The target is a DUF551 domain-containing protein from Pseudomonadota: MPSNSQLASEWRQEQGFNGRGGVVIVFQGEVQGWVNELRDPEHWLSGCVAIDEAGQQWQTIAGSENAGAFMWLPLGDPDKSEKKS

The starting antibody Fv, numbered sequentially along each chain (H: heavy, L: light, no prefix for the target): VH: QVQLVQSGAEVKKPGSSVKVSCKASGYTFTDGLIHWVRQAPGQGLEWMGIIFPKVNYAYYNQRFKGRVTITADESTSTAYMELSSLRSEDTAVYYCARMDILTVIVDYWGQGTLVTVSS VL: DIVMTQTPLSLSVTPGQPASISCRSSQSLKTINGISRLHWYLQKPGQSPQLLIYKASNRFSGVPDRFSGSGSGTDFTLKISRVEAEDVGVYYCMQLKSHLATFGQGTKLEIK

This is the structural model for those sequences.
């Protein structure tokens, strides 16, 4: 099964969005579209994944009753979390 | 029954740090997020930040300028808020509150922890 | 940041009479499907806040039906049809549109 990064990269190539920045939005293995910057999690269902051209990913979490998500959660961050220690 | 039980009152000197705990029970800890809110004497409620315990990811009110650290320990169902470089203006009651992850409703609050910062 | 403005800041009510508290946000609190992420809390003297109304108009479990909420988008109202002595305290609106939360300044309700 293709990864979200692979789906996003293939979509950018097919649609002519290479080098345009922004993020590609994927939900359950299907590309939903592209937006110029990450914002407004409440406009997406929880479980959407945003992928930028550098391969950085975020996932919408919280909220599921047709109300949209509450936040974009960074995925795969190399221990740059805001936790203290 | 959802319950949030916080650690006891603390008296601190300026420049020190305080760490308040919030132990959750009566629900699956990873099915909720924990907010931290404070209230200075005679003042309103001030939002400090939120944590998603499942991945220990926190997001903060920028007003605290990096003085706040919020963490969670899933194995003990406990959230923590640490405020550093304390000043007298940080004297307040500190609350934790649960938000249901599905509904985005903040429904249950801890009893509050009074932190007094005095010379 | 979304600014929440409550009016009045203080309210003195004769028992049995209605009360009304307004909350306005600097931005719409609607999500994609029109649900407004606005909640109302009562903080009784010496107590933690307790949830009264969630998502603008839904009464939380155990809250008497004399409490009701209305409004959407930017303008919200909490009403108490008949104020009782146990309703004394400070009422707060809270927005949870996305990733940040903010409170109104609070409305202190007293019995006169």
């Amino acid at each position: 099964m293709p990864s979200n990064s692979q789906l996003a990269s293939e979509w950018r190539q097919e649609q002519g969005f290479n080098g345009r920045g922004g993020v590609v939005i994927v939900f359950q293995g299907e590309v939903q579209g592209w937006v110029n910057e990450l914002r407004d999690p409440e406009h997406w269902l929880s479980g959407c994944v945003a992928i930028d051209e550098a391969g950085q990913q975020w996932q919408t979490i919280a909220g599921s009753e047709n109300a949209g998500a509450f936040m974009w959660l960074p995925l795969g961050d190399p221990d740059k979390s805001e936790k203290k220690s | 029954q959802v319950q949030l039980v916080q650690s006891g009152a603390e008296v601190k000197k300026p420049g020190s740090s305080v760490k308040v705990s919030c132990k959750a029970s009566g629900y699956t800890f990873t099915d909720g997020l924990i907010h931290w809110v404070r209230q200075a004497p005679g003042q309103g409620l001030e939002w400090m930040g939120i944590i998603f315990p499942k991945v220990n990811y926190a997001y903060y009110n920028q007003r605290f300028k990096g003085r706040v650290t919020i963490t969670a320990d899933e194995s003990t169902s406990t959230a923590y808020m640490e405020l550093s470089s304390l000043r007298s203006e940080d004297t307040a009651v500190y609350y934790c509150a649960r938000m249901d992850i599905l509904t985005v409703i903040v429904d249950y609050w801890g009893q509050g922890t009074l932190v007094t910062v005095s010379s | 940041d979304i600014v929440m403005t409550q009016t009045p800041l203080s309210l003195s009510v004769t028992p049995g009479q209605p009360a009304s508290i307004s909350c306005r946000s600097s931005q719409s609190l609607k999500t994609i499907n029109g649900i407004s992420r606005l909640h109302w809390y009562l903080q009784k003297p010496g107590q933690s806040p307790q949830l009264l109304i969630y998502k603008a108009s839904n009464r939380f479990s155990g809250v008497p039906d004399r409490f009701s909420g209305s409004g959407s988008g930017t303008d919200f109202t909490l009403k108490i049809s008949r104020v009782e002595a146990e309703d004394v305290g400070v009422y707060y609106c809270m927005q949870l549109k996305s990733h940040l939360a903010t409170f109104g300044q609070g409305t202190k309700l007293e019995i006169k």

All structures and binding outcomes here are computed predictions, with nothing measured in the laboratory.

## Step 1: H:Val55, L:Ile35 and L:Leu96

What happens with leucine in place of H:Val55, lysine in place of L:Ile35 and tyrosine in place of L:Leu96?

The variant comes out behind the starting design in the prediction, so the start remains the reference, the best design so far, on which each step builds. H:Leu55 rests on Leu73 as valine does, but the lysine gives up isoleucine's contact with Ala67, and the tyrosine only grazes Phe70, where leucine packs. New contacts from H:Tyr57 to Ser81 and L:Asn33 to Ala67 apparently do not compensate.

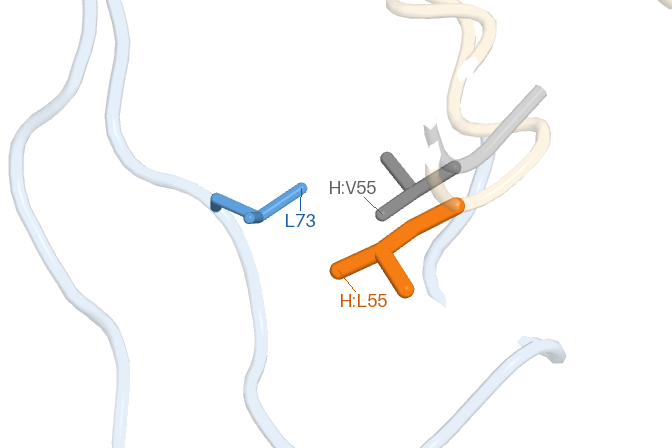
Leucine in place of H:Val55 beside Leu73, with the old side chain gray, the new one orange and the target blue. Throughout, dashed lines are the polar contacts of just the one model drawn; some don't hold up in repeat predictions, and the text doesn't count them.

## Step 2: H:Thr103 and L:Ile32

How does the design fare with asparagine in place of H:Thr103 and serine in place of L:Ile32?

The prediction puts it behind the reference. Isoleucine makes a backbone hydrogen bond with Glu42 and lies against His43 and Gly68, whereas serine only bonds to the Gly68 backbone. The asparagine loses a faint touch on Glu65, and Ala67 packing passes from L:Ile35 to L:Asn33. Losing isoleucine's contacts is the likeliest cost, though it is not tested alone.

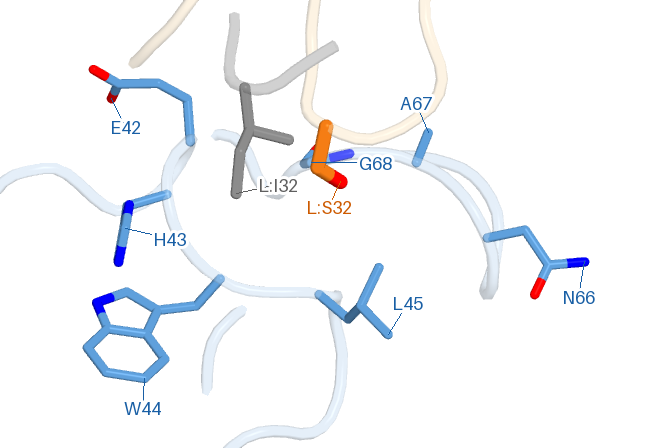
Serine in place of L:Ile32, near Glu42, His43 and Gly68.

## Step 3: L:Thr31 and L:Leu100

What follows from aspartate in place of L:Thr31 and threonine in place of L:Leu100?

This pair comes out ahead in the prediction, and both mutations enter the reference. L:Thr31 touches Ala67 and bonds to its backbone, while the aspartate lies against Glu42. Position L:100 only brushes Phe70 either way. L:His99 gains packing with Pro41 and Trp72 and a hydrogen bond to the Trp72 backbone, as L:Asn33 and L:Ile35 lose packing with Asn66 and Ala67. Neighboring acids are not an obvious advantage, so the benefit may lie in how L:His99 settles.

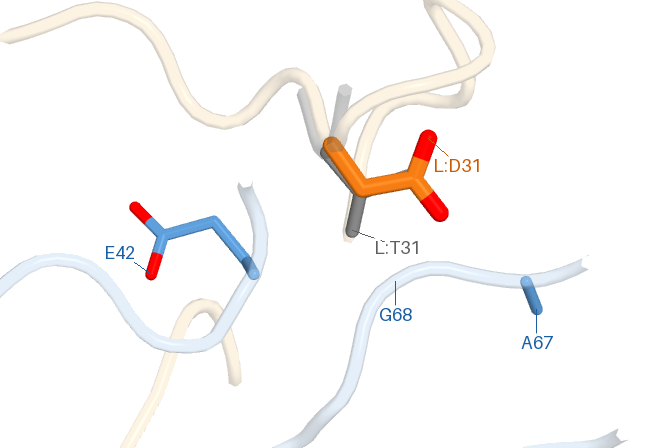
Aspartate in place of L:Thr31, with Glu42, Ala67 and Gly68.

## Step 4: H:Val55, L:His99 and L:Thr100

What about leucine in place of H:Val55, tyrosine in place of L:His99 and leucine in place of L:Thr100?

The combination falls far behind in the prediction. In the reference, H:Val55 meets Leu73, L:Thr100 skims Phe70, and L:His99 nestles among Pro41, Met71 and Trp72 while bonding to the target backbone. The variant cannot be placed reliably on the target, so its contacts are unknown. Tyrosine may be too large for histidine's site, but the mutations cannot be separated.

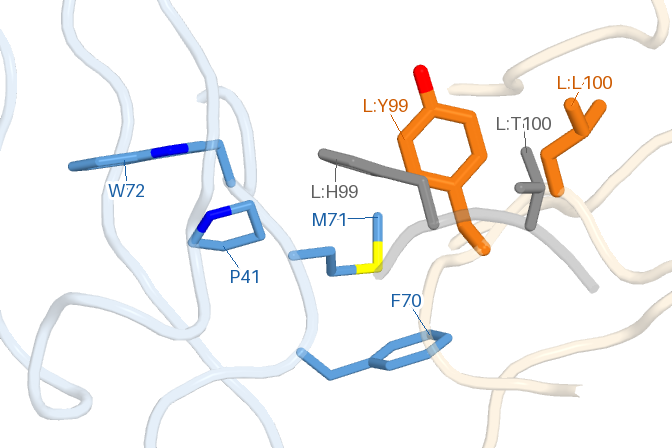
Tyrosine in place of L:His99 and leucine in place of L:Thr100, with Pro41, Phe70, Met71 and Trp72.

## Step 5: L:Leu96

What does asparagine in place of L:Leu96 do?

It comes out about level in the prediction, and leucine stays. Asparagine sits against Phe70 as leucine does, while L:Asp31 trades its Glu42 contact for a hydrogen bond to the Gly68 backbone. The two side chains are similar in shape, suggesting that fit matters more here than hydrophobicity.

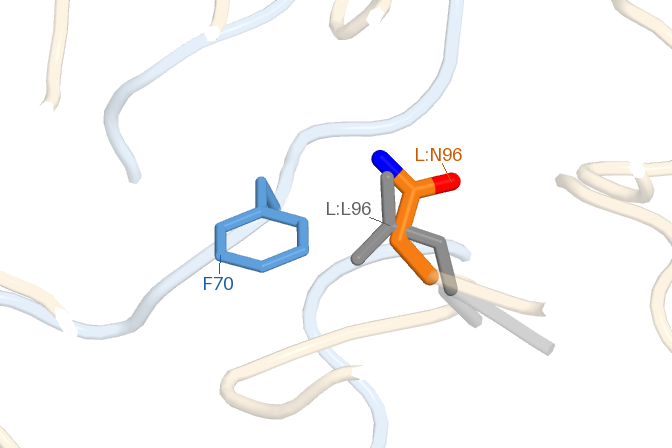
Asparagine in place of L:Leu96, beside Phe70.

## Step 6: H:Leu102 and L:Lys97

Where does histidine in place of both H:Leu102 and L:Lys97 leave the design?

It lands behind the reference in the prediction. Lysine's salt bridge with Glu42 becomes a hydrogen bond, with packing retained. H:His102 loses leucine's backbone bond with Ser64 and only skims Gly63 and Ser64. L:His99 also lets go of Pro41 and its bond to Trp72. A mostly neutral histidine is probably a poorer partner for glutamate, but either mutation could be responsible.

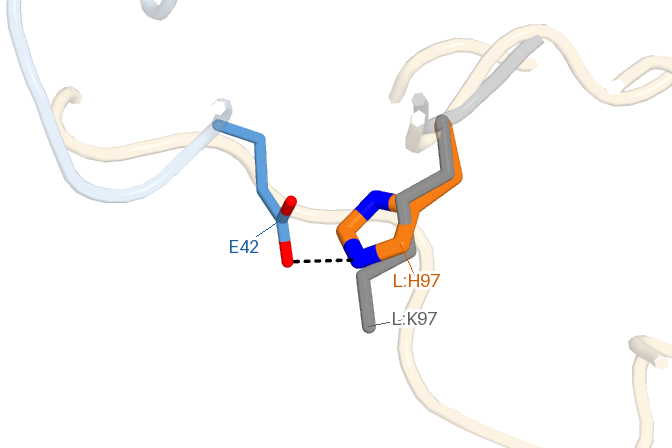
Histidine in place of L:Lys97 beside Glu42, with the old binder overlaid on the new pose.

## Step 7: H:Val104

How does tyrosine in place of H:Val104 compare?

It comes out far behind in the prediction. Valine fits against Ala62 and Phe70, while the tyrosine variant yields no trustworthy bound arrangement. The likely reading is that this space suits a compact hydrophobic group and cannot hold a phenol ring.

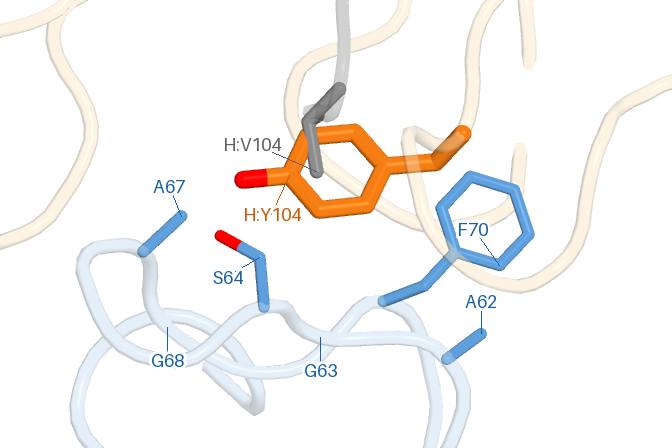
Tyrosine in place of H:Val104, with target residues including Ala62 and Phe70.

## Step 8: L:Leu96

What is the effect of tryptophan in place of L:Leu96?

The prediction leaves it far behind. Leucine contacts Phe70, but with tryptophan the model settles on no dependable complex. Since asparagine is tolerated and tyrosine belongs to a losing combination, excess bulk beside Phe70 is a plausible cause.

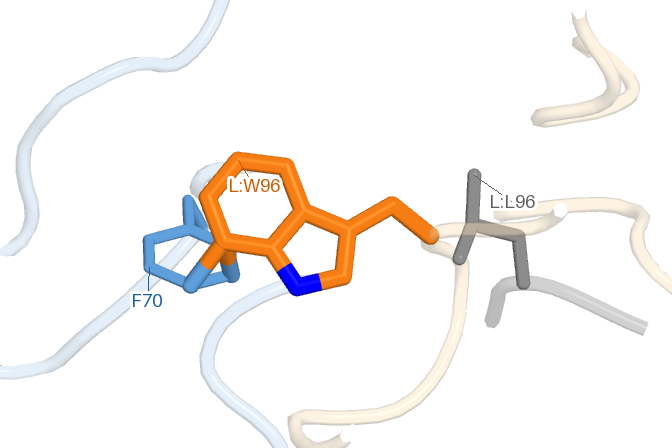
Tryptophan in place of L:Leu96, with Phe70.

## Step 9: L:Asn33

What comes of isoleucine in place of L:Asn33?

Variant and reference are roughly even in the prediction, so asparagine is kept. Its hydrogen bond to the Asn66 backbone gives way to isoleucine's packing against Ala67. This target loop seems to accept a polar or a nonpolar contact about equally.

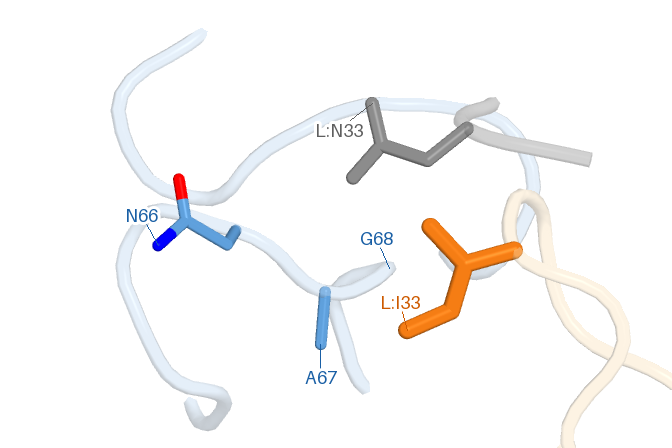
Isoleucine in place of L:Asn33, near Asn66, Ala67 and Gly68.

## Step 10: H:Phe52

How does the design respond to tyrosine in place of H:Phe52?

It moves ahead in the prediction and becomes the reference. Both rings lie against Ile61 and Leu73, hydrophobic strand residues well suited to an aromatic partner. No hydrogen bond to the target appears for the added hydroxyl, so the contacts do not explain the gain.

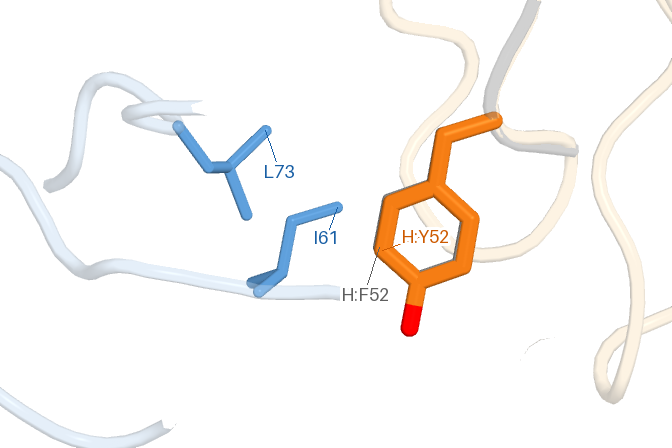
Tyrosine in place of H:Phe52 beside Ile61 and Leu73, with the old binder overlaid on the new pose.

## Step 11: L:Arg37

What happens with tyrosine in place of L:Arg37?

This mutation comes out behind in the prediction. Arginine hydrogen-bonds to the backbone of Gly68 and Ala69, whereas tyrosine hardly reaches Ala67 and Gly68. L:His99 also loses its Met71 packing and its bond to Trp72. Flexible and rich in hydrogen-bond donors, arginine probably serves this loop's carbonyls in a way a rigid ring cannot.

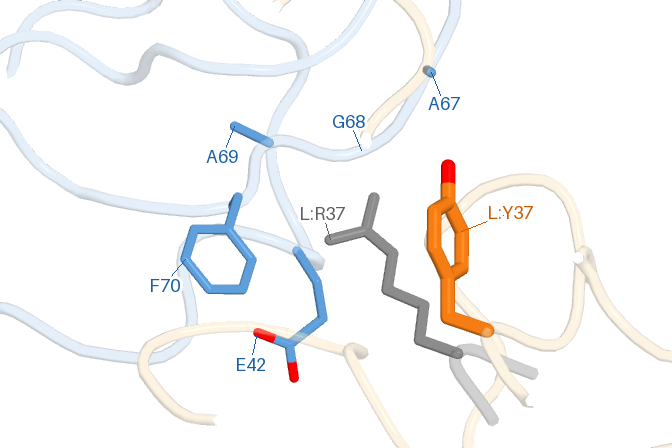
Tyrosine in place of L:Arg37, near Ala67, Gly68 and Ala69.

## Step 12: H:Leu33, H:Asn56 and L:His99

What about phenylalanine in place of H:Leu33, glycine in place of H:Asn56 and glutamate in place of L:His99?

Together they come out ahead in the prediction, and all are carried forward. H:Leu33 has no lasting target contact, but phenylalanine reaches Ile61, Ala62 and Met71. Neither residue at H:56 engages the target steadily. Glutamate keeps histidine's bonds to the Phe70 and Trp72 backbones and its packing with Pro41 and Met71, though not with Trp72, and L:Ser98 gains packing against Glu42. The new hydrophobic coverage plausibly helps, but no variant isolates it.

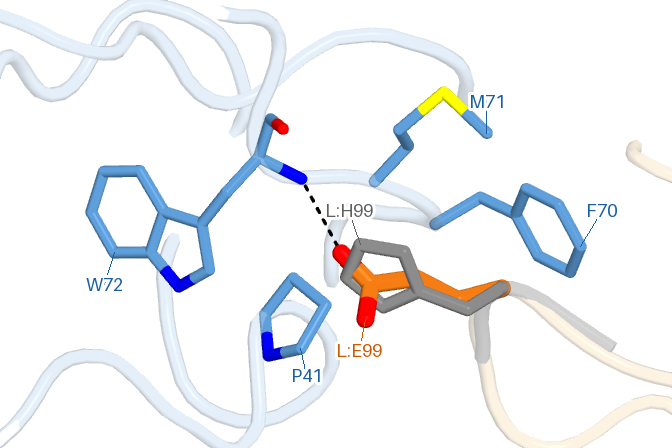
Glutamate in place of L:His99, among Pro41, Phe70, Met71 and Trp72.

## Step 13: L:Ser98

How does leucine in place of L:Ser98 fare?

It drops far behind in the prediction. Serine tucks against Pro41 and Glu42 and hydrogen-bonds to the latter, while leucine makes only glancing contact with Asp40 and Glu42. Neighboring L:Glu99 loses its backbone bond with Phe70, although H:Tyr59 picks up Met71. A larger side chain without a hydroxyl seems to unseat this binder loop.

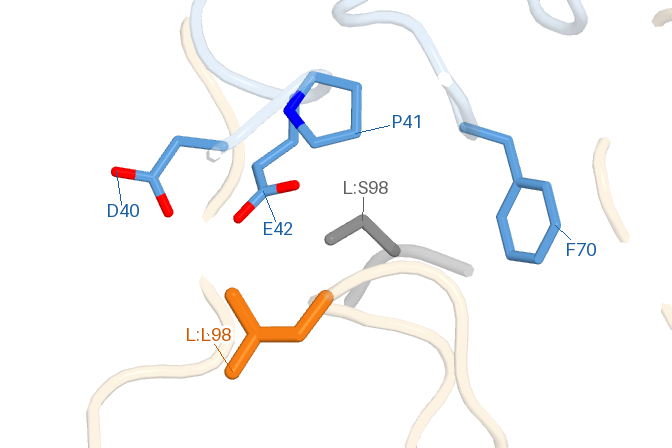
Leucine in place of L:Ser98, with Asp40, Pro41, Glu42 and Phe70.

## Step 14: L:Ser98 and L:Glu99

What results from tryptophan in place of L:Ser98 and methionine in place of L:Glu99?

The prediction places this pair far behind. Tryptophan covers Pro41, Glu42 and Phe70 but lacks serine's hydrogen bond. Methionine retains the Phe70 backbone bond and Met71 contact while losing Pro41 and the bond to Trp72, and L:Ile32 loses its backbone bond with Glu42. Packing apparently cannot replace these polar links.

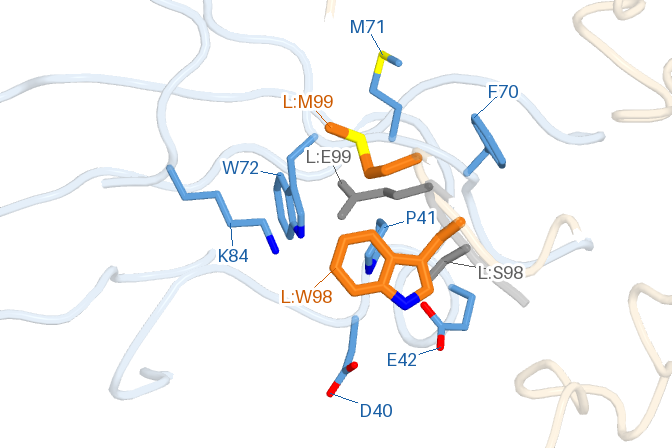
Tryptophan in place of L:Ser98 and methionine in place of L:Glu99, near Pro41, Glu42, Phe70, Met71 and Trp72.

## Step 15: L:Ile32 and L:Lys97

Where do asparagine in place of L:Ile32 and arginine in place of L:Lys97 lead?

The design ends up far behind in the prediction. Asparagine touches Glu42 and His43 and hydrogen-bonds to His43, but isoleucine's backbone bond with Glu42 is gone. Arginine keeps the Glu42 salt bridge without lysine's packing. The binder shifts, parting H:Val104 from Ala62 and breaking the bonds from L:Arg37 to Gly68 and Ala69. That displacement may outweigh new heavy-chain contacts with Phe70 and Met71.

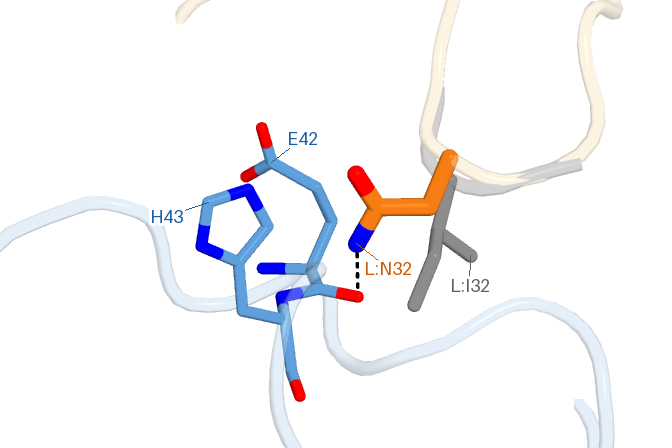
Asparagine in place of L:Ile32 beside Glu42 and His43, with the old binder overlaid on the new pose.

## Step 16: H:Met99 and L:Ile32

What do isoleucine in place of H:Met99 and glutamine in place of L:Ile32 do?

They come out behind in the prediction. H:Ile99 still meets Phe70, and glutamine preserves the Glu42 and His43 contacts while adding a bond to the Asn66 backbone. H:Phe33 and L:Glu99 gain packing with Phe70, but L:Ser98 loses its hold on Glu42 and L:Glu99 leaves Pro41. These indirect losses may explain the result.

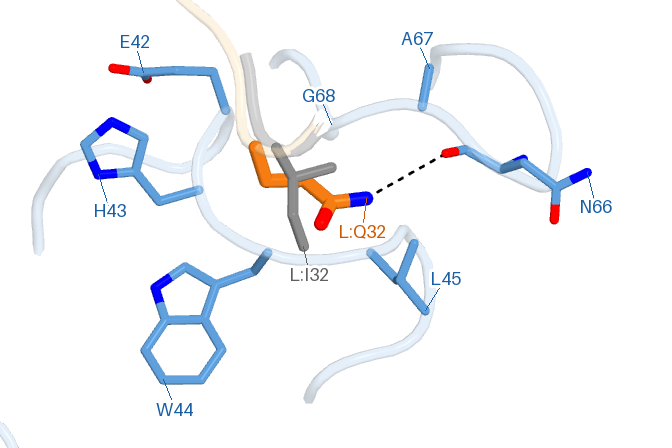
Glutamine in place of L:Ile32, near Glu42, His43 and Asn66.

## What the target wants

The best design overall is the reference from step 12, far ahead of the start in the prediction. It carries H:Phe33, H:Tyr52, H:Gly56, L:Asp31, L:Glu99 and L:Thr100.

Its sequence is: VH: QVQLVQSGAEVKKPGSSVKVSCKASGYTFTDGFIHWVRQAPGQGLEWMGIIYPKVGYAYYNQRFKGRVTITADESTSTAYMELSSLRSEDTAVYYCARMDILTVIVDYWGQGTLVTVSS VL: DIVMTQTPLSLSVTPGQPASISCRSSQSLKDINGISRLHWYLQKPGQSPQLLIYKASNRFSGVPDRFSGSGSGTDFTLKISRVEAEDVGVYYCMQLKSETATFGQGTKLEIK

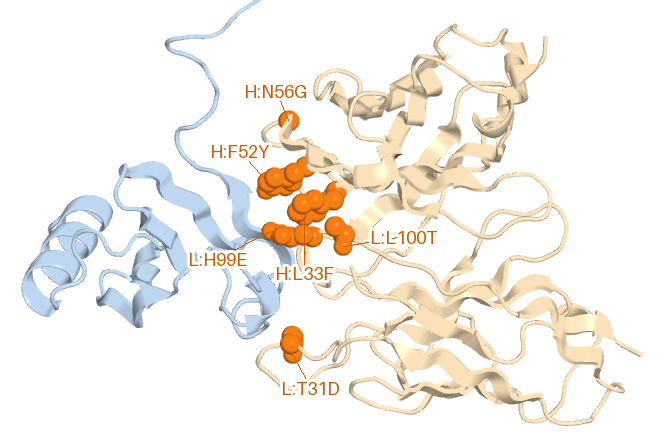
The final complex, with the target pale blue, the binder pale orange and side chains that differ from the start as orange spheres.

The predictions favor hydrophobic cover over Ile61, Met71 and Leu73, with aromatic rings at H:33, H:52 and H:57, and tyrosine over phenylalanine at H:52. Around Phe70, which H:Ile50 and H:Met99 also contact, they favor modest size: valine at H:104 and leucine or asparagine at L:96.

At Glu42, they favor a small hydrogen-bonding serine at L:98 and, judging from combined mutations, lysine at L:97 and isoleucine at L:32. The leading designs also hold the target's backbone through H:Ile101, H:Leu102, L:Arg37 and glutamate or histidine at L:99. The predictions argue against large rings at H:104 or L:96, bulky residues at L:98, tyrosine at L:37, and mutations that add a local contact while breaking neighboring hydrogen bonds.